Researcher: The target is an EfeO-type cupredoxin-like domain-containing protein from Mycobacteriaceae: MIEGMGFSALGPVAPGTQITIVNNDEVEHSVTSRTKGVFDVHVEGKERATLTAPQEPGEYPFYCLYHPAMLGTLTVK

The starting antibody Fv, numbered sequentially along each chain, is: VH: QITLKESGPTLVKPTQTLTLTCTFSGFSLTTRHIGMSWIRQPPGKALEWLASILANDIKHYNPSLKSRLTVTKDTSKNQVVLTMTNMDPVDTATYYCARMDYGLMDYWGQGTLVTVSS VL: DIQMTQSPSSLSTSVGDRVTITCRASQDINTLVAWYQQKPGKAPKLLIYDASKLESGVASRFSGSGSGTDFTFTISSLQPEDVATYFCQQEFSSARTFGQGTKLEIK

A model of the two together, with the target as the first chain:
């Protein structure tokens, strides 16, 4: 979930899990991995999109490309 | 092959408006994680970021220069244009455009030296 | 505005030496730091992103570390082609800022 220019906490997910990203803000946001090329999902204001969890277990820091101070981490176990 | 090239005047008089064009090839400014930035470097000094434009037309400007800067793009021409008003001799610098990929400036143009002098 | 302070401002050392350059941010920027190399007369080249991640095609003698406010860039064994000015850059704010640069020379 995205709200108030921030990401809600995510629990660990299994590899390949389909994660629904819900954007409750009016502005567009992204969930973009800080490692290039791993994932990049863009969500229009008041919309939703799907992020597929990486296949390799690990910690995946991410941010919003439009608001880099918006930080989160996806844990794949 | 990714290339970027800055073009525009190399000599500008104080108070004039500078317009620089970045022409690029080897990628499209339509992919959502792609953007373009303008950066300048006065001779012998630090790099200073000026402006960025993302594929979805979201723009960011250096807050200290915001009133003087405009960045636009023309995706059909593979061009990004920077306009900077009220030029002053302290604005003398090499001006670069750079591609942003995942927020990172990974390919830079060769730069163009712009001299602001009476 | 987030200030990035590099040290040293210049460095002269020998081929084969280990080189260390530091960068201090004026606030916590997590790991959102990149390092660039700029050879004389050339545009900057991205070497390191997210504090420690090596850009594709960059030699393994280059590395980075740090989080929060203190960051380190290292060349494990200096080569002649590494003569350049090196810059850190924060990406925590959309208003990106660079360090003032460290000029690296060979004795």
């Amino acid at each position: 979930m995205i709200e108030g220019m921030g990401f809600s906490a995510l629990g660990p997910v299994a590899p390949g899990t389909q994660i629904t990203i819900v954007n409750n803000d009016e502005v567009e946001h992204s969930v973009t991995s800080r490692t290039k090329g791993v994932f990049d999902v863009h969500v229009e204001g008041k919309e939703r999109a799907t992020l597929t969890a990486p296949q390799e277990p690990g910690e995946y820091p991410f941010y919003c490309l439009y608001h880099p101070a918006m930080l989160g981490t996806l844990t794949v176990k | 092959q990714i290339t970027l090239k800055e073009s525009g005047p190399t000599l500008v008089k104080p108070t004039q408006t500078l317009t620089l064009t970045c022409t690029f090839s080897g990628f499209s400014l339509t992919t959502r994680h792609i953007g373009m930035s303008w950066i300048r470097q006065p001779p012998g000094k630090a790099l200073e970021w000026l402006a960025s434009i993302l594929a979805n037309d979201i723009k960011h400007y250096n807050p200290s220069l915001k009133s003087r800067l405009t960045v636009t793009k023309d995706t059909s021409k593979n061009q990004v244009v920077l306009t900077m008003t009220n030029m002053d001799p302290v604005d003398t610098a090499t001006y670069y455009c750079a591609r942003m990929d995942y927020g990172l400036m990974d390919y830079w143009g060769q730069g163009t030296l712009v001299t602001v002098s009476s | 505005d987030i200030q990035m302070t590099q040290s040293p401002s210049s460095l002269s050392t020998s081929v084969g030496d280990r080189v260390t350059i530091t960068c201090r941010a004026s606030q916590d920027i997590n790991t959102l730091v990149a390092w660039y190399q700029q050879k004389p007369g050339k545009a900057p080249k991205l070497l390191i992103y997210d504090a420690s991640k090596l850009e594709s095609g960059v030699a393994s003698r280059f590395s980075g570390s740090g989080s929060g406010t203190d960051f380190t860039f290292t060349i494990s064994s200096l080569q002649p082609e590494d003569v350049a000015t090196y810059f850190c850059q924060q990406e925590f704010s959309s208003a990106r800022t660079f360090g003032q640069g460290t000029k690296l020379e060979i004795k």

Modeller: All structures and outcomes here are computed predictions, not measurements.

Researcher: What does VH R32->K do?

Modeller: It leaves predicted stability about the same, so the starting Fv remains the working design. In CDR-H1, either side chain forms salt bridges with target E28 and E44 and rests against H42, suggesting that either positive charge serves.

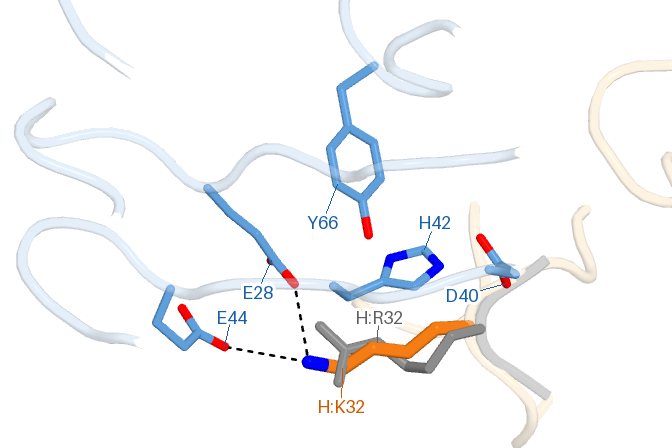
VH R32->K near target E28, H42 and E44, with the old side chain gray, the new one orange and target residues blue. Dashes in these pictures mark polar contacts in a single prediction; the text counts only contacts that most of the models share.

Researcher: And VL N30->Y + F92->V?

Modeller: This mutant is predicted to destabilize the complex greatly. VL N30 hydrogen-bonds to target R34 and touches L71, while VL F92 meets target A69 through packing and a backbone hydrogen bond. The mutant cannot be placed reliably, so its contacts are unknown.

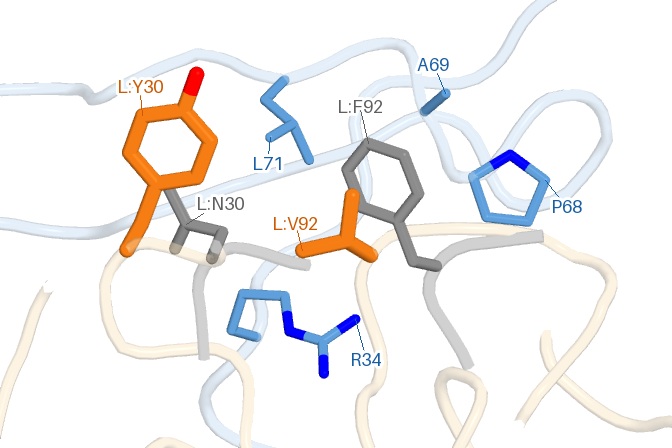
VL N30->Y + F92->V with target R34, A69 and L71.

Researcher: What about VL Y49->W + K53->E?

Modeller: The pair is predicted to destabilize the complex. VL Y49, a framework residue, lies against target K36 and hydrogen-bonds to its backbone, and VL K53 bonds to target T35. Added bulk or reversed charge may disturb the fit to this loop, but the new pose is uncertain.

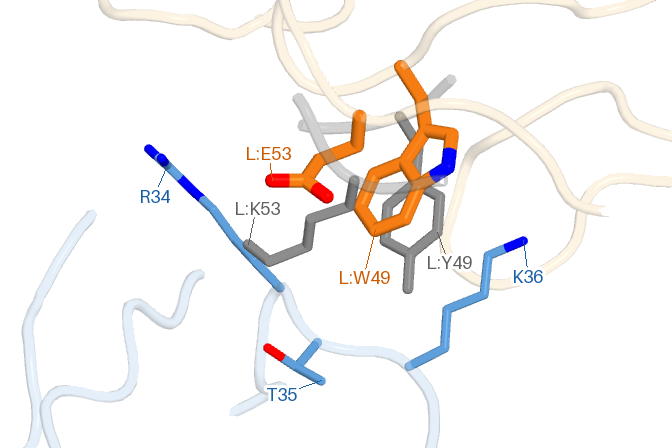
VL Y49->W + K53->E with target R34, T35 and K36.

Researcher: How does VH D101->P fare?

Modeller: Destabilization is predicted. In CDR-H3, aspartate forms a salt bridge with target K36, whereas proline makes no lasting contact. Also lost are VH Y102's contact with target G37, VL L32's with target Y63, and VL K53's hydrogen bond to target T35, so proline may reshape the loop as well.

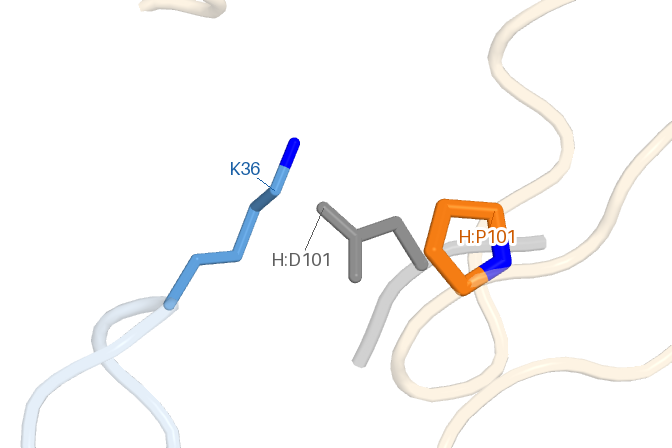
VH D101->P beside target K36.

Researcher: And VH I58->F + VH Y102->W + VH L104->D + VL D50->Y?

Modeller: Together they are predicted to destabilize the complex. In the working design, VH I58 touches target Y66, VH Y102 and L104 lie against target K36, and VL D50 pairs with target R34. Tyrosine cannot keep that salt bridge, but with four swaps and no dependable pose, the cause stays open.

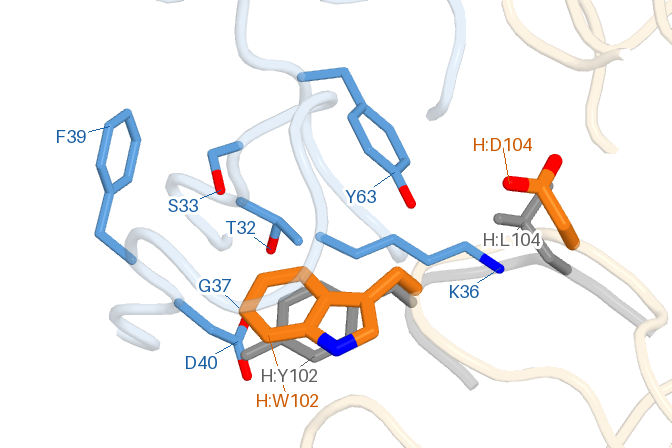
VH Y102->W + L104->D with target T32, K36, D40 and Y63.

Researcher: What happens with VH Y102->L + VL K53->W?

Modeller: The prediction is a strongly destabilized complex. VH Y102 spreads across target T32, K36, G37 and D40, which leucine may be too small to cover, and tryptophan may not reproduce VL K53's bond to target T35. The mutant's placement is too uncertain to check either idea.

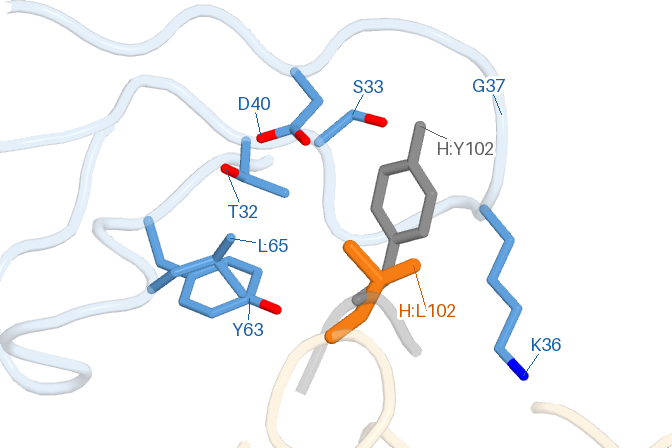
VH Y102->L with target T32, K36, G37 and D40.

Researcher: And VL F92->Y?

Modeller: Predicted stability hardly moves, and phenylalanine stays. Both rings in CDR-L3 sit against target A69 with the same backbone hydrogen bond, so the hydroxyl appears to add little.

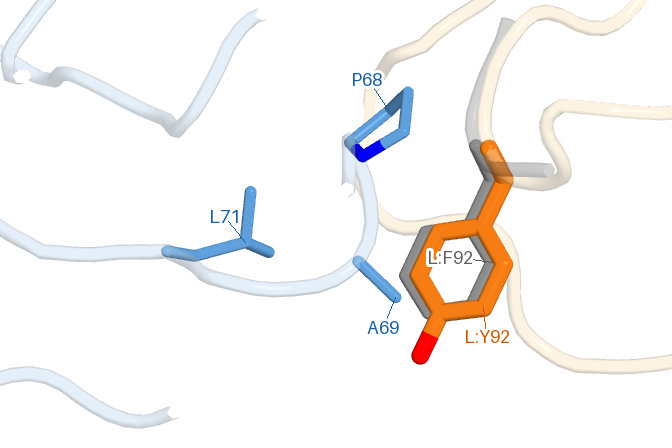
VL F92->Y near target P68, A69 and L71.

Researcher: What about VH N56->K + VL L32->Y?

Modeller: These swaps are predicted to destabilize the complex severely. VH N56 hydrogen-bonds to target E28 and Y66, and VL L32 nestles against target R34 and Y63. Larger side chains might crowd either site, though no trustworthy pose emerges.

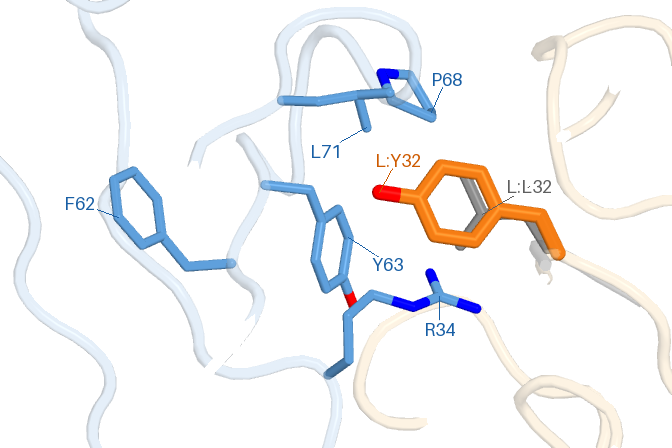
VL L32->Y with target R34, Y63 and L71.

Researcher: And VH D106->N + VL N30->W + VL L32->D + VL F92->V?

Modeller: A large destabilization is predicted. The swaps remove the charge that pairs VH D106 with target K36 and alter VL residues touching target R34, Y63, A69 and L71. The new arrangement is unresolved, and no single swap can be blamed.

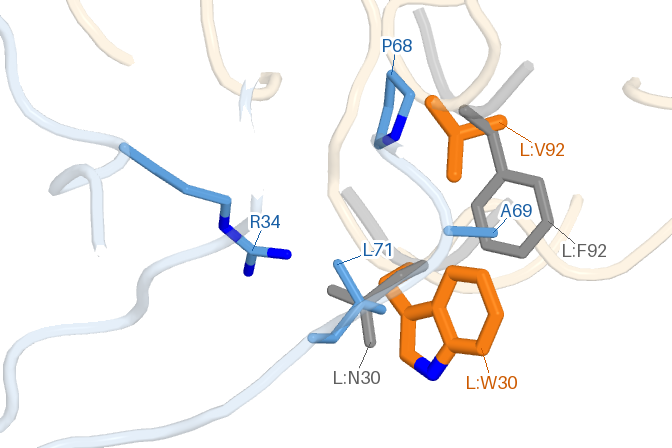
VL N30->W + F92->V, laid onto the earlier design's pose, with target R34, A69 and L71.

Researcher: What does VH N56->V do?

Modeller: It is predicted to be roughly neutral and is not kept. Valine still touches target Y66 but loses the hydrogen bonds to E28 and Y66, and VH R32 loses its salt bridge to target E44. Those polar links seem dispensable here.

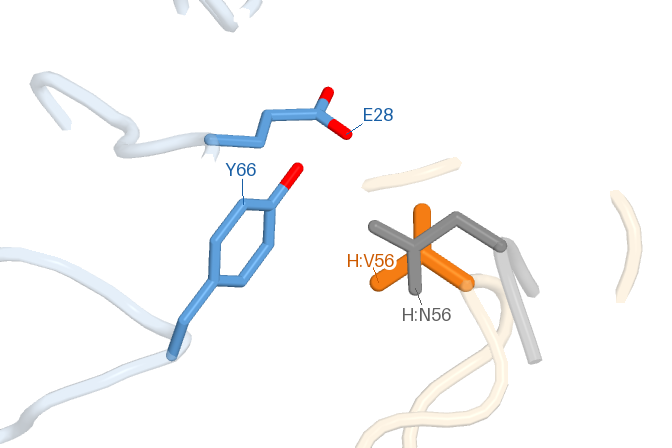
VH N56->V with target E28 and Y66.

Researcher: And VH L54->F?

Modeller: This swap is predicted to stabilize the complex and joins the working design. Leucine in CDR-H2 touches only target Y66, while phenylalanine reaches L65 too. Broader hydrophobic packing plausibly explains the gain, which comes despite losing the salt bridge between VH D101 and target K36.

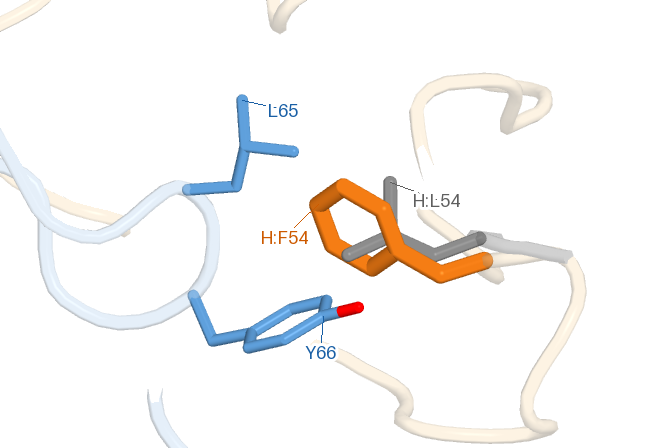
VH L54->F with target L65 and Y66.

Researcher: What about VH H33->R + VL V33->L?

Modeller: Stabilization is predicted, and both swaps carry forward. VH H33 only grazes target D40, H42 and L65, whereas arginine settles against D40, where a positive charge may suit the acid. The salt bridge from VH D106 to target K36 also reappears. Neither residue at VL 33 holds a target contact, but an indirect contribution is possible.

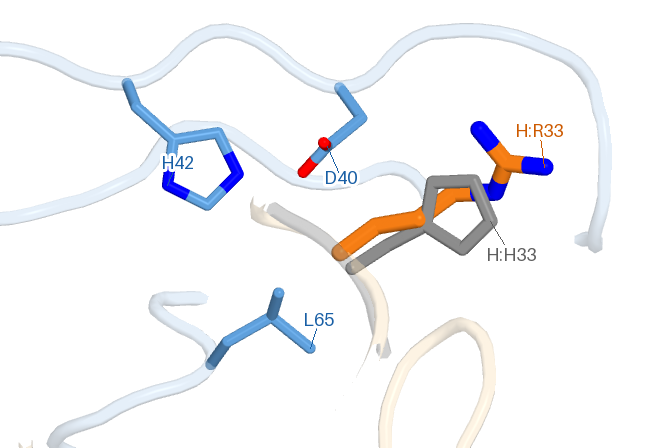
VH H33->R near target D40, H42 and L65.

Researcher: And VH R32->Y + VH R33->Y + VL T31->M + VL F92->M?

Modeller: That combination is predicted to destabilize the complex sharply. It removes positive charges facing target E28, E44 and D40, and replaces VL T31 and F92, which sit by target R34 and A69. Lost charge pairing is a plausible cause, but the mutant has no reliable pose.

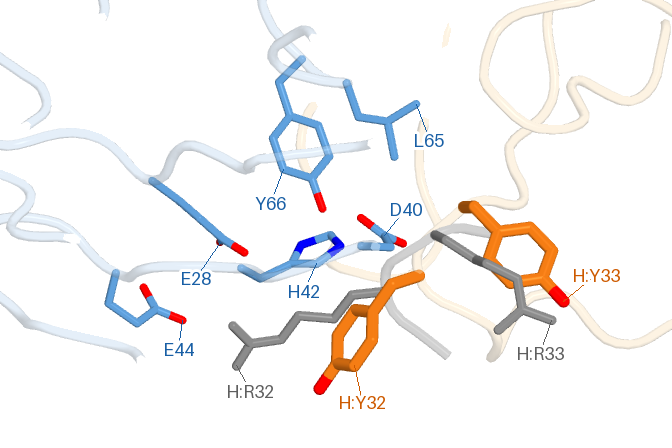
VH R32->Y + R33->Y with target E28, D40, H42 and E44.

Researcher: How about VH R32->K + Y102->L?

Modeller: The complex is predicted to be destabilized. Lysine keeps the salt bridges to target E28 and E44. Leucine keeps the backbone bond to target Y63 and touches K36 and D40, but loses T32 and G37. VH R33's packing against target D40 and VH D106's bridge to target K36 also go. Since the lysine swap alone is neutral in the starting design, losing the ring is the likelier cause.

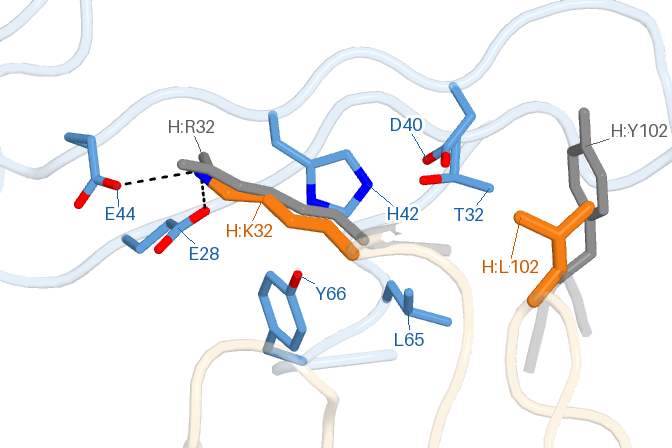
VH R32->K + Y102->L with target E28, T32, D40 and E44.

Researcher: And VH R32->K alone, in this working design?

Modeller: No appreciable change in stability is predicted, so arginine stays. Contacts with target E28, E44 and H42 persist, which further implicates VH Y102->L in the preceding mutant.

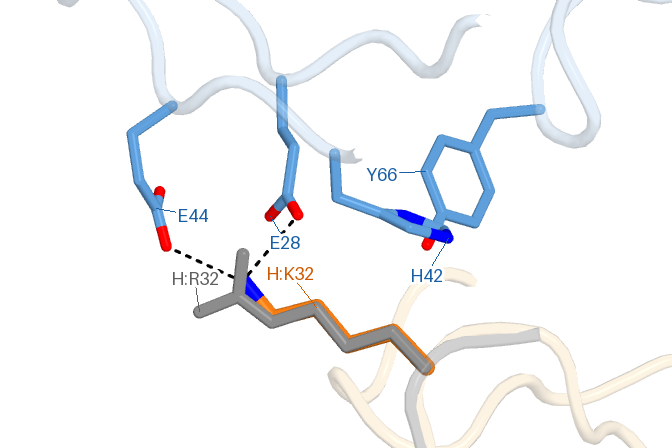
VH R32->K with target E28, H42 and E44.

Researcher: What about VH I34->M + VH I58->L + VL E91->S + VL F92->L?

Modeller: This set is predicted to stabilize the complex, and all four enter the working design. VH 34 still has no steady target contact, VH L58 still meets target Y66, VL 91 still only brushes target P68, and VL L92 keeps the packing and backbone bond with target A69. VL Y49 gains contact with target T35, while target R34 loses its hydrogen bond to VL T31 and salt bridge to VL D50. These contacts do not explain the gain.

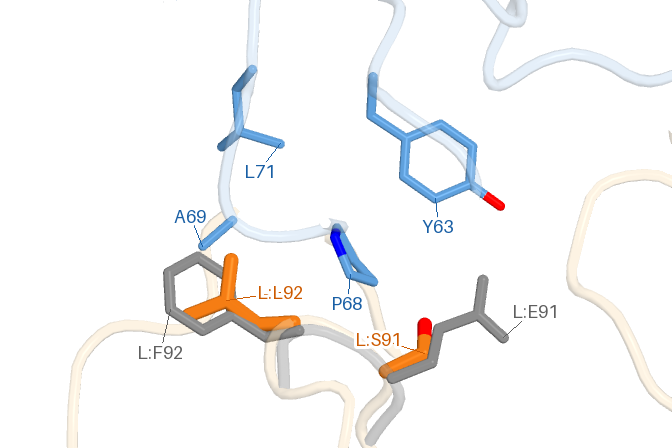
VL E91->S + F92->L with target Y63, P68, A69 and L71.

Researcher: And VH H60->Y?

Modeller: Predicted stability is much the same, and histidine stays. Tyrosine keeps the hydrogen bond to target Y66's backbone but gives up the packing against that residue.

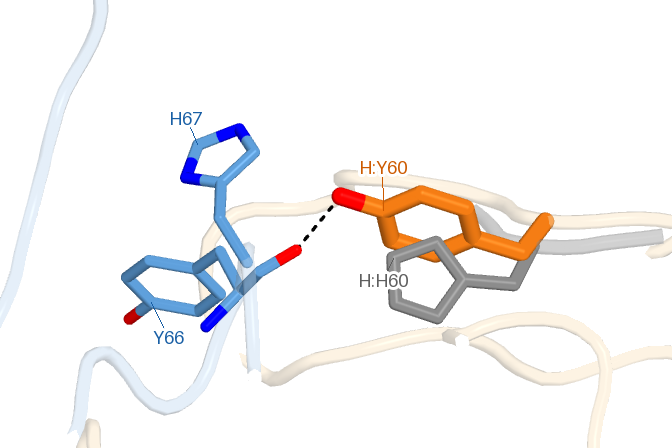
VH H60->Y beside target Y66 and H67.

Researcher: Which design comes out best overall?

Modeller: The one carrying VH H33->R + I34->M + L54->F + I58->L and VL V33->L + E91->S + F92->L. It is predicted to form a far more stable complex than the starting Fv, with a confidently modelled interface: VH: QITLKESGPTLVKPTQTLTLTCTFSGFSLTTRRMGMSWIRQPPGKALEWLASIFANDLKHYNPSLKSRLTVTKDTSKNQVVLTMTNMDPVDTATYYCARMDYGLMDYWGQGTLVTVSS VL: DIQMTQSPSSLSTSVGDRVTITCRASQDINTLLAWYQQKPGKAPKLLIYDASKLESGVASRFSGSGSGTDFTFTISSLQPEDVATYFCQQSLSSARTFGQGTKLEIK

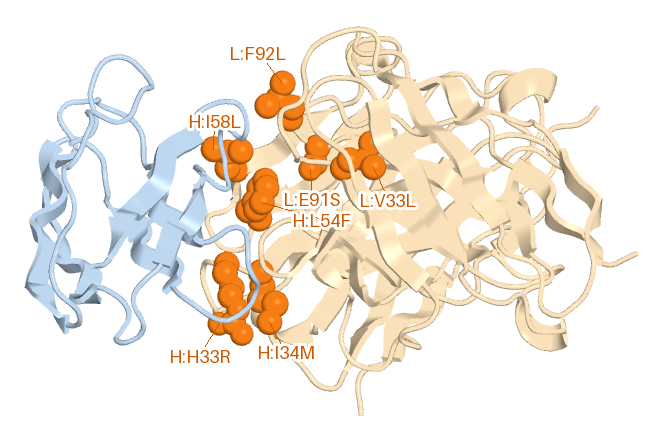
The whole final complex, with the target pale blue, the binder pale orange and side chains that differ from the start as orange spheres.

Researcher: What does this target want from a binder?

Modeller: The predictions favor phenylalanine at VH 54 against target L65 and Y66, and tyrosine at VH 102 across target T32, K36, G37 and D40. They also favor matching charges: arginine or lysine at VH 32 for target E28 and E44, probably arginine at VH 33 near target D40, and acids at VH 106 and VL 55 for target K36.

There is latitude at VH 56 for valine and VH 60 for tyrosine, and VL 92 keeps its backbone bond to target A69 as phenylalanine, tyrosine or leucine. The predictions argue against proline at VH 101 and leucine at VH 102. More tentatively, since these swaps come only in combinations, they discourage removing both CDR-H1 arginines or placing large aromatics at VL 30, 32, 50 and 53, which face the target's R34 to K36 loop.